The target is a helix-turn-helix transcriptional regulator from Burkholderia.

Target sequence: MSNVTIVRRLWSANPSLFAAEGVMTPEQAFSRVLRRLRAEANLTQEQLAFESRLDRTYISLLERGRRQPTLSSMVQLSAALKVSPSTLMNYVEELLNEAGAD

Starting antibody Fv, with heavy (H:) and light (L:) chains each numbered sequentially: VH: EVQLVESGGGLVQPGGSLRLSCAASGFRIPFFIMNWVRQAPGKGLEWVGQIEDPVKNGTTHYAESVKGRFTISRDDSKNSLYLQMNSLKTEDTAVYYCARQNPLLPGEAFYWGQGTTVTVSS VL: DIVMTQTPLSLSVTPGQPASISCKSSQSLVDSNGNTLLNWVLQKPGQSPQRLIYEVSNRVSGVPDRFSGSGSGTDFTLKISRVEAEDVGVYYCMQSLRYLTFGQGTKLEIK

Predicted complex (target, then binder):
Amino acid sequence: MSNVTIVRRLWSANPSLFAAEGVMTPEQAFSRVLRRLRAEANLTQEQLAFESRLDRTYISLLERGRRQPTLSSMVQLSAALKVSPSTLMNYVEELLNEAGAD
Amino acid sequence: EVQLVESGGGLVQPGGSLRLSCAASGFRIPFFIMNWVRQAPGKGLEWVGQIEDPVKNGTTHYAESVKGRFTISRDDSKNSLYLQMNSLKTEDTAVYYCARQNPLLPGEAFYWGQGTTVTVSS
Amino acid sequence: DIVMTQTPLSLSVTPGQPASISCKSSQSLVDSNGNTLLNWVLQKPGQSPQRLIYEVSNRVSGVPDRFSGSGSGTDFTLKISRVEAEDVGVYYCMQSLRYLTFGQGTKLEIK
């Protein structure tokens, strides 16, 4: 198993290692998933903030890849977006697998 | 390594049926948009249809030329995509490719299979 | 449906010379996030299609830098700065904004 494959599987918690190898960080992967899920739900960032009971500025930071979600905020977001937390994380996992594999 | 392998092509008479398969490895099919694309002999690429990922409820879409005759499905446990083709016509003769589209990485994440040949003739 | 129109449909080029392929879409290819979903695909003789360029101008890993894409709105161009023998095949532009639609293809040959 290559070092790139190990990094792709989220077994490294070191974001600097991801950046140095050109792989997508967990923040970047979550950002893409969140933006797509919000767009498919036809919600603005303000509407998602209202539905998830989170601050709009926090959602903006998440969607720009400048913040990692907490477990609680991920559950709140998935509920507002009408997807399971597991579905959300499966998308994140596939993105991380993809960015590291290519 | 992402791989897509089509199978199930062959010779069939007009009005017949055939089922194509696309076996995937290196990724999980449900979390991607999967397309069927065909190429008639000496012709260009023609989109046949797609099955969407879970956020779009796995909805299927078809080109007008095949609507009502072709059905796309997937089997998550076998990580496989299928194209059921009914009421086949000679104009359905083509090489059929499956193609993976990543809805979260638009444009970058297209992968193509090697194709399987369908010949519809008397 | 989004219609993709390619010109020319055939090119015959002397090795080492440039080539240019135009692609027009019937409508904007920009998604809600500002991404322009225009792709270039190469089908070499006897092979399946392969990725070349995505999002207008980004080369897929392993694609030589003599290939470049440009454009905006509905008008797009693929350029090959110095054509080589391995570049022969059929080039398709493809939109992926709403389903998939392909241009007619441009056959590149060596003189």

All structures and binding outcomes here are computed predictions, not measurements.

Trial 1 makes H:p.Glu108Arg in CDR-H3, where the glutamate lies close to the negatively charged Asp102 of the target. Note on this mutation: predicted binding goes up. The arginine rests against target Asp102, and the likely benefit is relief of the repulsion between two acids. This variant becomes the baseline, the best design so far, on which the next mutation is made.

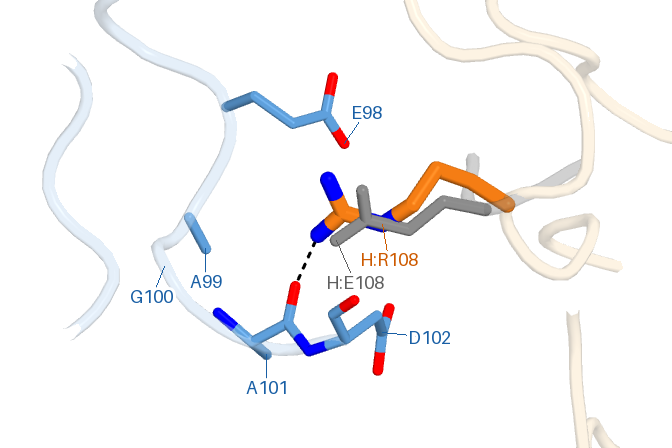
H:p.Glu108Arg beside target residues Glu98 to Asp102, with the old side chain in gray, the new one in orange and the target's residues in blue. The close-ups each come from a single predicted structure, whose polar contacts are dashed; only those that persist from model to model count as bonds in the text.

Trial 2 makes H:p.Asp53Gly in CDR-H2. The aspartate forms a salt bridge with target Arg36, and both hydrogen-bonds to and leans on target Tyr91. Applied to this binder, the mutation is predicted to be highly detrimental to binding. Glycine holds no lasting contact, H:Val55 loses its backbone hydrogen bond to target Tyr91, and H:Arg108 ends up near the like charge of target Arg32. The aspartate seems to anchor its loop, and it stays.

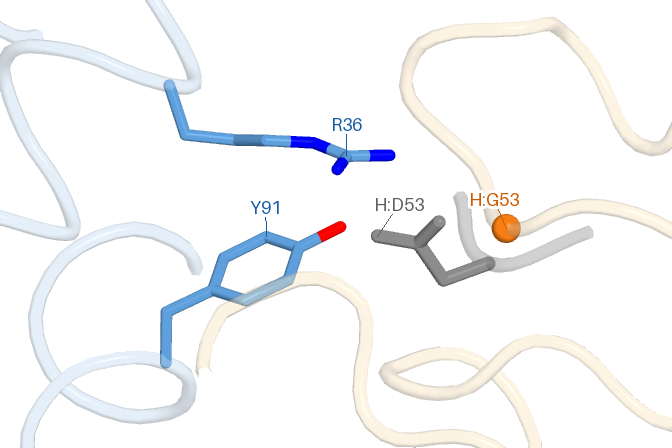
H:p.Asp53Gly with target Arg36 and Tyr91.

Trial 3 combines H:p.Arg100Ser and H:p.Arg108Lys in CDR-H3. H:Arg100 forms a salt bridge with target Glu98, while H:Arg108 lies against target Asp102. The thing to know about this pair is that it weakens the modelled interaction. The serine has no stable contact, and although the lysine gains a salt bridge to target Asp102, L:Arg51 loses its own. Giving up the bridge to target Glu98 is a plausible cause, but neither mutation is tested alone. Both are dropped.

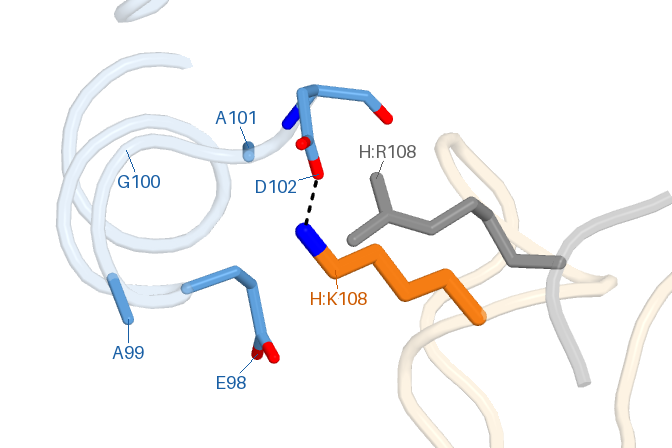
H:p.Arg108Lys with target residues Glu98 to Asp102.

Trial 4 makes H:p.Leu105Gly in CDR-H3, where the leucine nestles against target Arg32, Leu95 and Glu98. With this mutation in place, predicted binding is weaker than for the baseline. Glycine only grazes target Arg32 and Leu95, so the loss probably reflects missing nonpolar bulk and perhaps a looser loop. The leucine is retained.

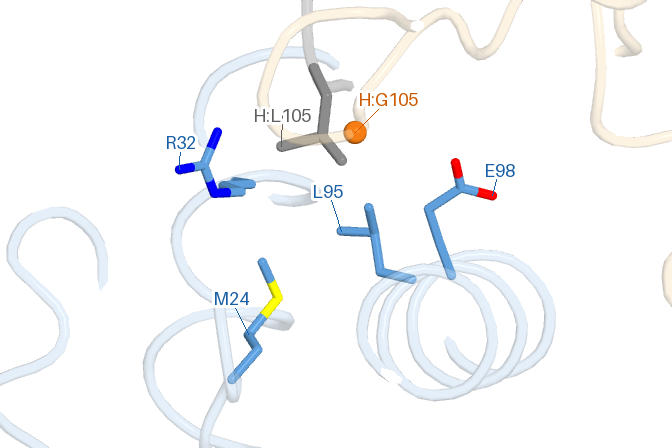
H:p.Leu105Gly with target Met24, Arg32, Leu95 and Glu98.

Trial 5 makes L:p.Val60Asn in CDR-L2, where the valine just brushes target Asp102. So here is how the variant fares: it is expected to bind about as well as the baseline. The asparagine makes no persistent contact, and elsewhere H:Arg28 gains a backbone hydrogen bond to target Glu94. This edge position appears to contribute little, and the mutation is not kept.

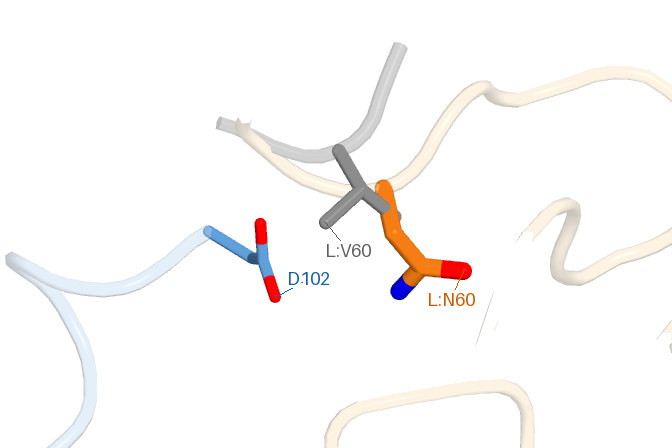
L:p.Val60Asn with target Asp102.

Trial 6 makes H:p.Asn102Pro in CDR-H3, replacing an asparagine that hydrogen-bonds to target Glu98. The computed binding call is a large loss. Proline still touches that glutamate but cannot donate a hydrogen bond, and its ring may also constrain the loop unfavorably. The backbone bond from H:Arg28 to target Glu94 appears again without making up the difference. The baseline stands.

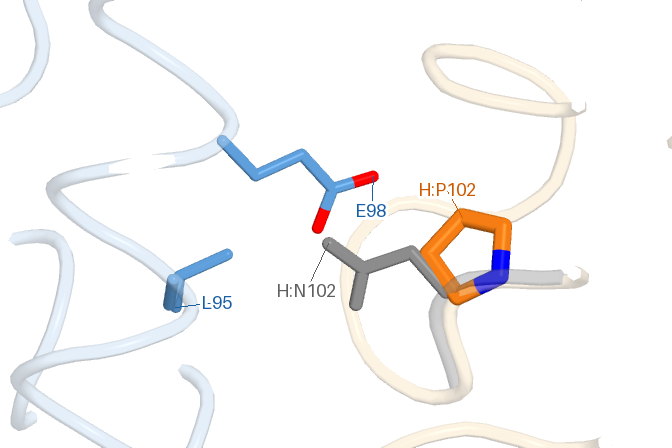
H:p.Asn102Pro with target Leu95 and Glu98.

Trial 7 pairs H:p.Asp53Tyr with H:p.Pro103Trp. The aspartate engages target Arg36 and Tyr91, and the CDR-H3 proline sits against the same arginine. Note on this pair: predicted binding goes down. The tyrosine hydrogen-bonds to target Glu40, while the tryptophan makes a backbone hydrogen bond to target Arg36 and covers target Arg36, Leu37 and Tyr91. H:Val55 and H:Lys56 lose their packing against target Glu40. The new aromatic contacts apparently do not repay the lost salt bridge and packing, and neither mutation is kept.

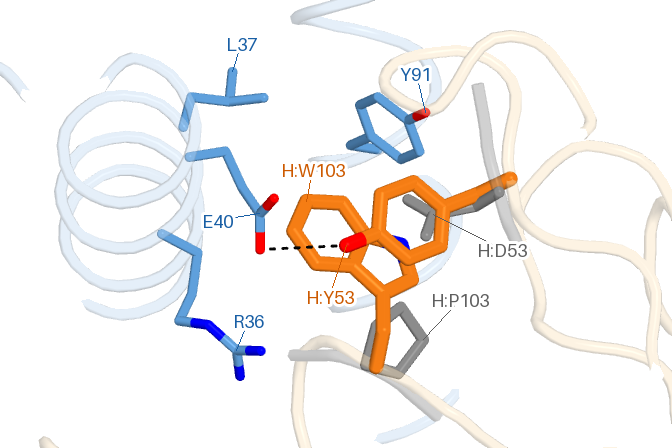
H:p.Pro103Trp and H:p.Asp53Tyr with target Arg36, Leu37, Glu40 and Tyr91.

Trial 8 makes L:p.Val60Thr, at the valine in glancing contact with target Asp102. Applied to this binder, the mutation is predicted to be neutral for binding. Threonine, similar in shape, touches that residue just as lightly, and H:Arg28 again picks up its backbone bond to target Glu94. As with asparagine, the position seems too peripheral to matter. The baseline keeps valine.

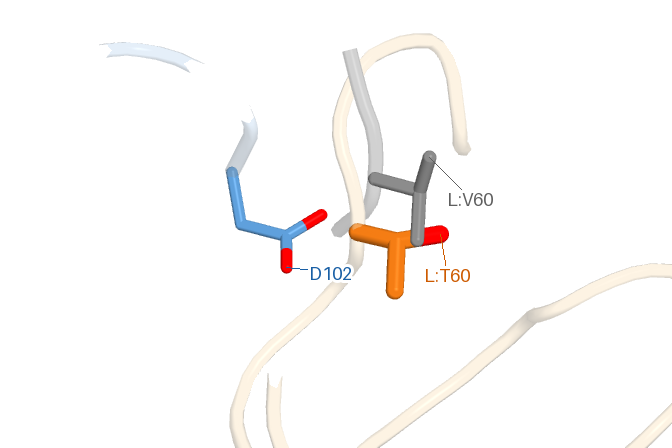
L:p.Val60Thr with target Asp102.

Trial 9 makes H:p.Asp53Ala, at the aspartate bonded to target Arg36 and Tyr91. The thing to know about this mutation is that it greatly weakens the predicted interaction. Alanine scarcely reaches target Tyr91, and H:Pro103 trades its packing against target Arg36 for a backbone hydrogen bond. Because alanine fares like glycine, the missing carboxylate is a likelier cause than added flexibility. The mutation is discarded.

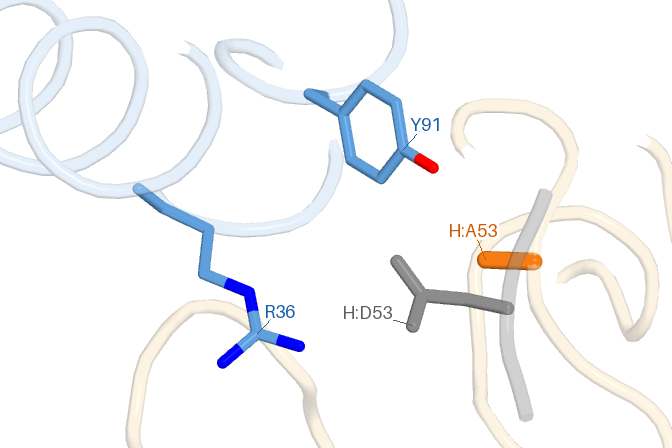
H:p.Asp53Ala with target Arg36 and Tyr91.

Trial 10 combines H:p.Lys56Arg in CDR-H2 with H:p.Ala109Ser in CDR-H3. The lysine lies against target Glu40 and forms a salt bridge with it, while the alanine has no regular target contact. With both in place, modelled binding is stronger than for the baseline. Arginine preserves the lysine's contacts, and serine adds a hydrogen bond to target Glu98. H:Arg28 gains its backbone bond to target Glu94, and L:Arg51 loses its salt bridge to target Asp102. A new donor for target Glu98 could explain the gain, but the two mutations' effects cannot be separated. Both enter the baseline.

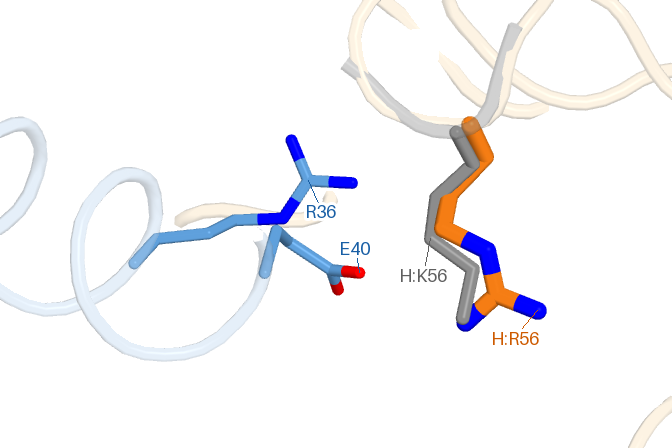
H:p.Lys56Arg with target Arg36 and Glu40.

Trial 11 makes H:p.Asp53Tyr alone, in a baseline where the aspartate still links target Arg36 and Tyr91. So here is how this variant fares: it is predicted to bind far worse. Tyrosine lies against target Tyr91 but makes neither polar bond. H:Val55 loses its packing against target Glu40 and its backbone bond to target Tyr91, and H:Pro103 comes off target Arg36. Added contacts from H:Phe32 to target Glu98 and from H:Leu104 to target Arg32 do not compensate. The uncharged ring probably crowds its neighbors as well as removing the salt bridge. The baseline is unchanged.

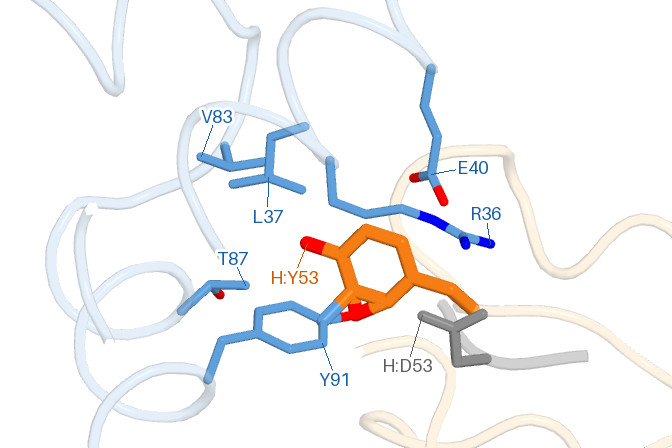
H:p.Asp53Tyr with target residues including Arg36, Leu37, Glu40 and Tyr91.

Trial 12 joins H:p.Asp53Tyr to H:p.Arg108Gln. The aspartate holds target Arg36 and Tyr91, whereas the arginine by now has no consistent target contact. The predicted binding call is a large loss. The binder shifts on the target, with tyrosine hydrogen-bonding to target Arg36 and Glu40 and touching target Glu40 and Tyr91. Glutamine finds no stable partner, and H:Pro103 loses its packing against target Arg36. Neutral hydrogen bonds seem a poor substitute for the charge pair, although the glutamine's share is not isolated. Neither mutation is carried forward.

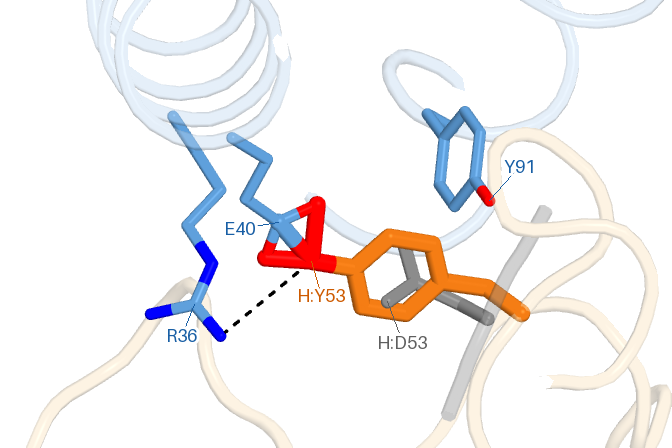
H:p.Asp53Tyr with target Arg36, Glu40 and Tyr91, the old binder overlaid on the new pose.

Trial 13 makes H:p.Pro54Ala in CDR-H2, where the proline only skims target Tyr91. Note on this mutation: computed binding goes up. The binder repositions, and the alanine forms a backbone hydrogen bond with target Tyr91. Replacing proline frees a backbone NH and relaxes the loop's geometry, either of which may allow that bond. The mutation joins the baseline.

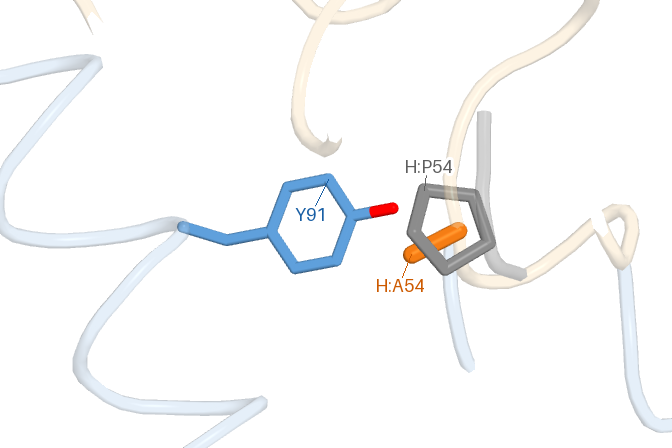
H:p.Pro54Ala with target Tyr91.

Trial 14 makes H:p.Asp53Phe, with the aspartate bonded as before to target Arg36 and Tyr91. Applied to this binder, the mutation is predicted to be severely detrimental to binding. The pose changes, and the ring presses against target Arg36, Glu40 and Tyr91. H:Ala54 and H:Val55 both lose their backbone bonds to target Tyr91. H:Arg56 comes near the like charge of target Arg36, and H:Pro103 swaps packing against that target residue for a backbone bond. Nonpolar contact apparently cannot replace the polar network, so the aspartate remains.

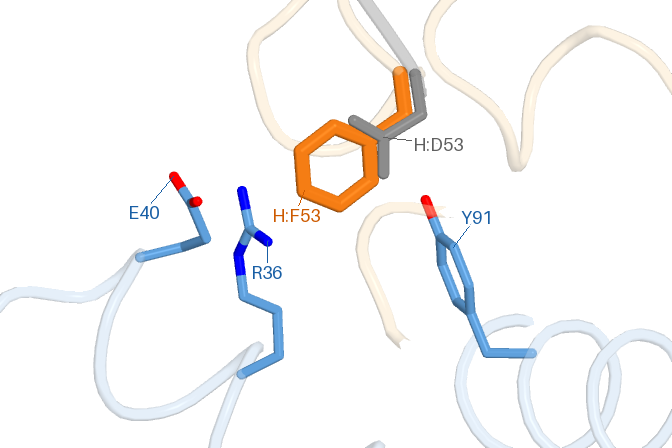
H:p.Asp53Phe with target Arg36, Glu40 and Tyr91.

Trial 15 makes H:p.Phe31Leu in CDR-H1, where the phenylalanine lies across target Asn90, Tyr91 and Glu94. The thing to know about this mutation is that it weakens the modelled interaction. The binder shifts, yet leucine touches the same three residues, so the contacts alone do not explain the loss. A flat ring may simply fit this helix face better. The mutation is set aside.

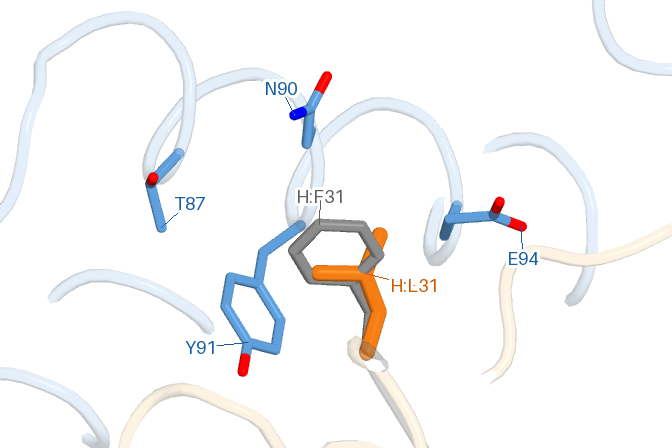
H:p.Phe31Leu with target Thr87, Asn90, Tyr91 and Glu94.

The best design overall is the one from trial 13, carrying H:p.Pro54Ala, H:p.Lys56Arg, H:p.Glu108Arg and H:p.Ala109Ser. It is predicted to bind far better than the starting Fv, and its interface is modelled with confidence.

Final sequence: VH: EVQLVESGGGLVQPGGSLRLSCAASGFRIPFFIMNWVRQAPGKGLEWVGQIEDAVRNGTTHYAESVKGRFTISRDDSKNSLYLQMNSLKTEDTAVYYCARQNPLLPGRSFYWGQGTTVTVSS VL: DIVMTQTPLSLSVTPGQPASISCKSSQSLVDSNGNTLLNWVLQKPGQSPQRLIYEVSNRVSGVPDRFSGSGSGTDFTLKISRVEAEDVGVYYCMQSLRYLTFGQGTKLEIK

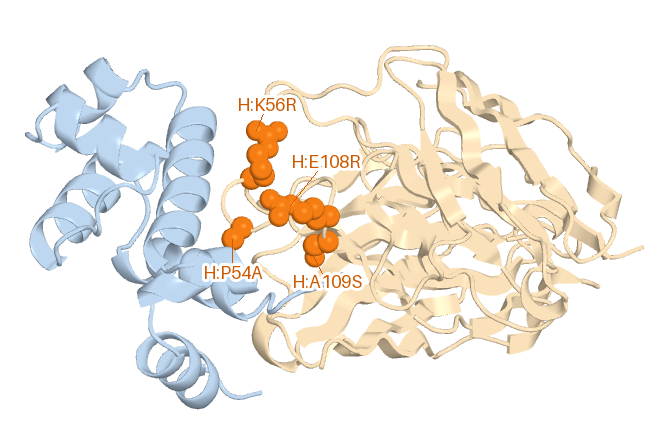
The whole final complex, with the target in pale blue, the binder in pale orange and the side chains that differ from the start as orange spheres.

Against this target, the predictions favor a heavy-chain interface built around H:Asp53, whose small acidic side chain links target Arg36 and Tyr91. Beside it, they favor alanine over proline at H:54, with the backbones of H:Ala54 and H:Val55 both bonding to target Tyr91. Nonpolar packing is best served by an aromatic ring at H:31 and leucine's bulk at H:105. H:Leu104 also lies against target Val33, Arg36, Tyr91 and Leu95, though it is never varied.

The target's acidic residues are best met by positive charges and hydrogen-bond donors: H:Arg56 for target Glu40, the untested H:Arg28 for target Glu93 and Glu94, and H:Arg100, H:Asn102 and H:Ser109 for target Glu98. Support for H:56, H:100 and H:109 comes only from paired mutations. At H:108, avoiding an acid may matter more than arginine itself, which ends up near target Arg32, and L:60 tolerates both polar replacements tried. The predictions argue against glycine, alanine or an aromatic at H:53, proline at H:102, and trimming the side chains at H:31 or H:105.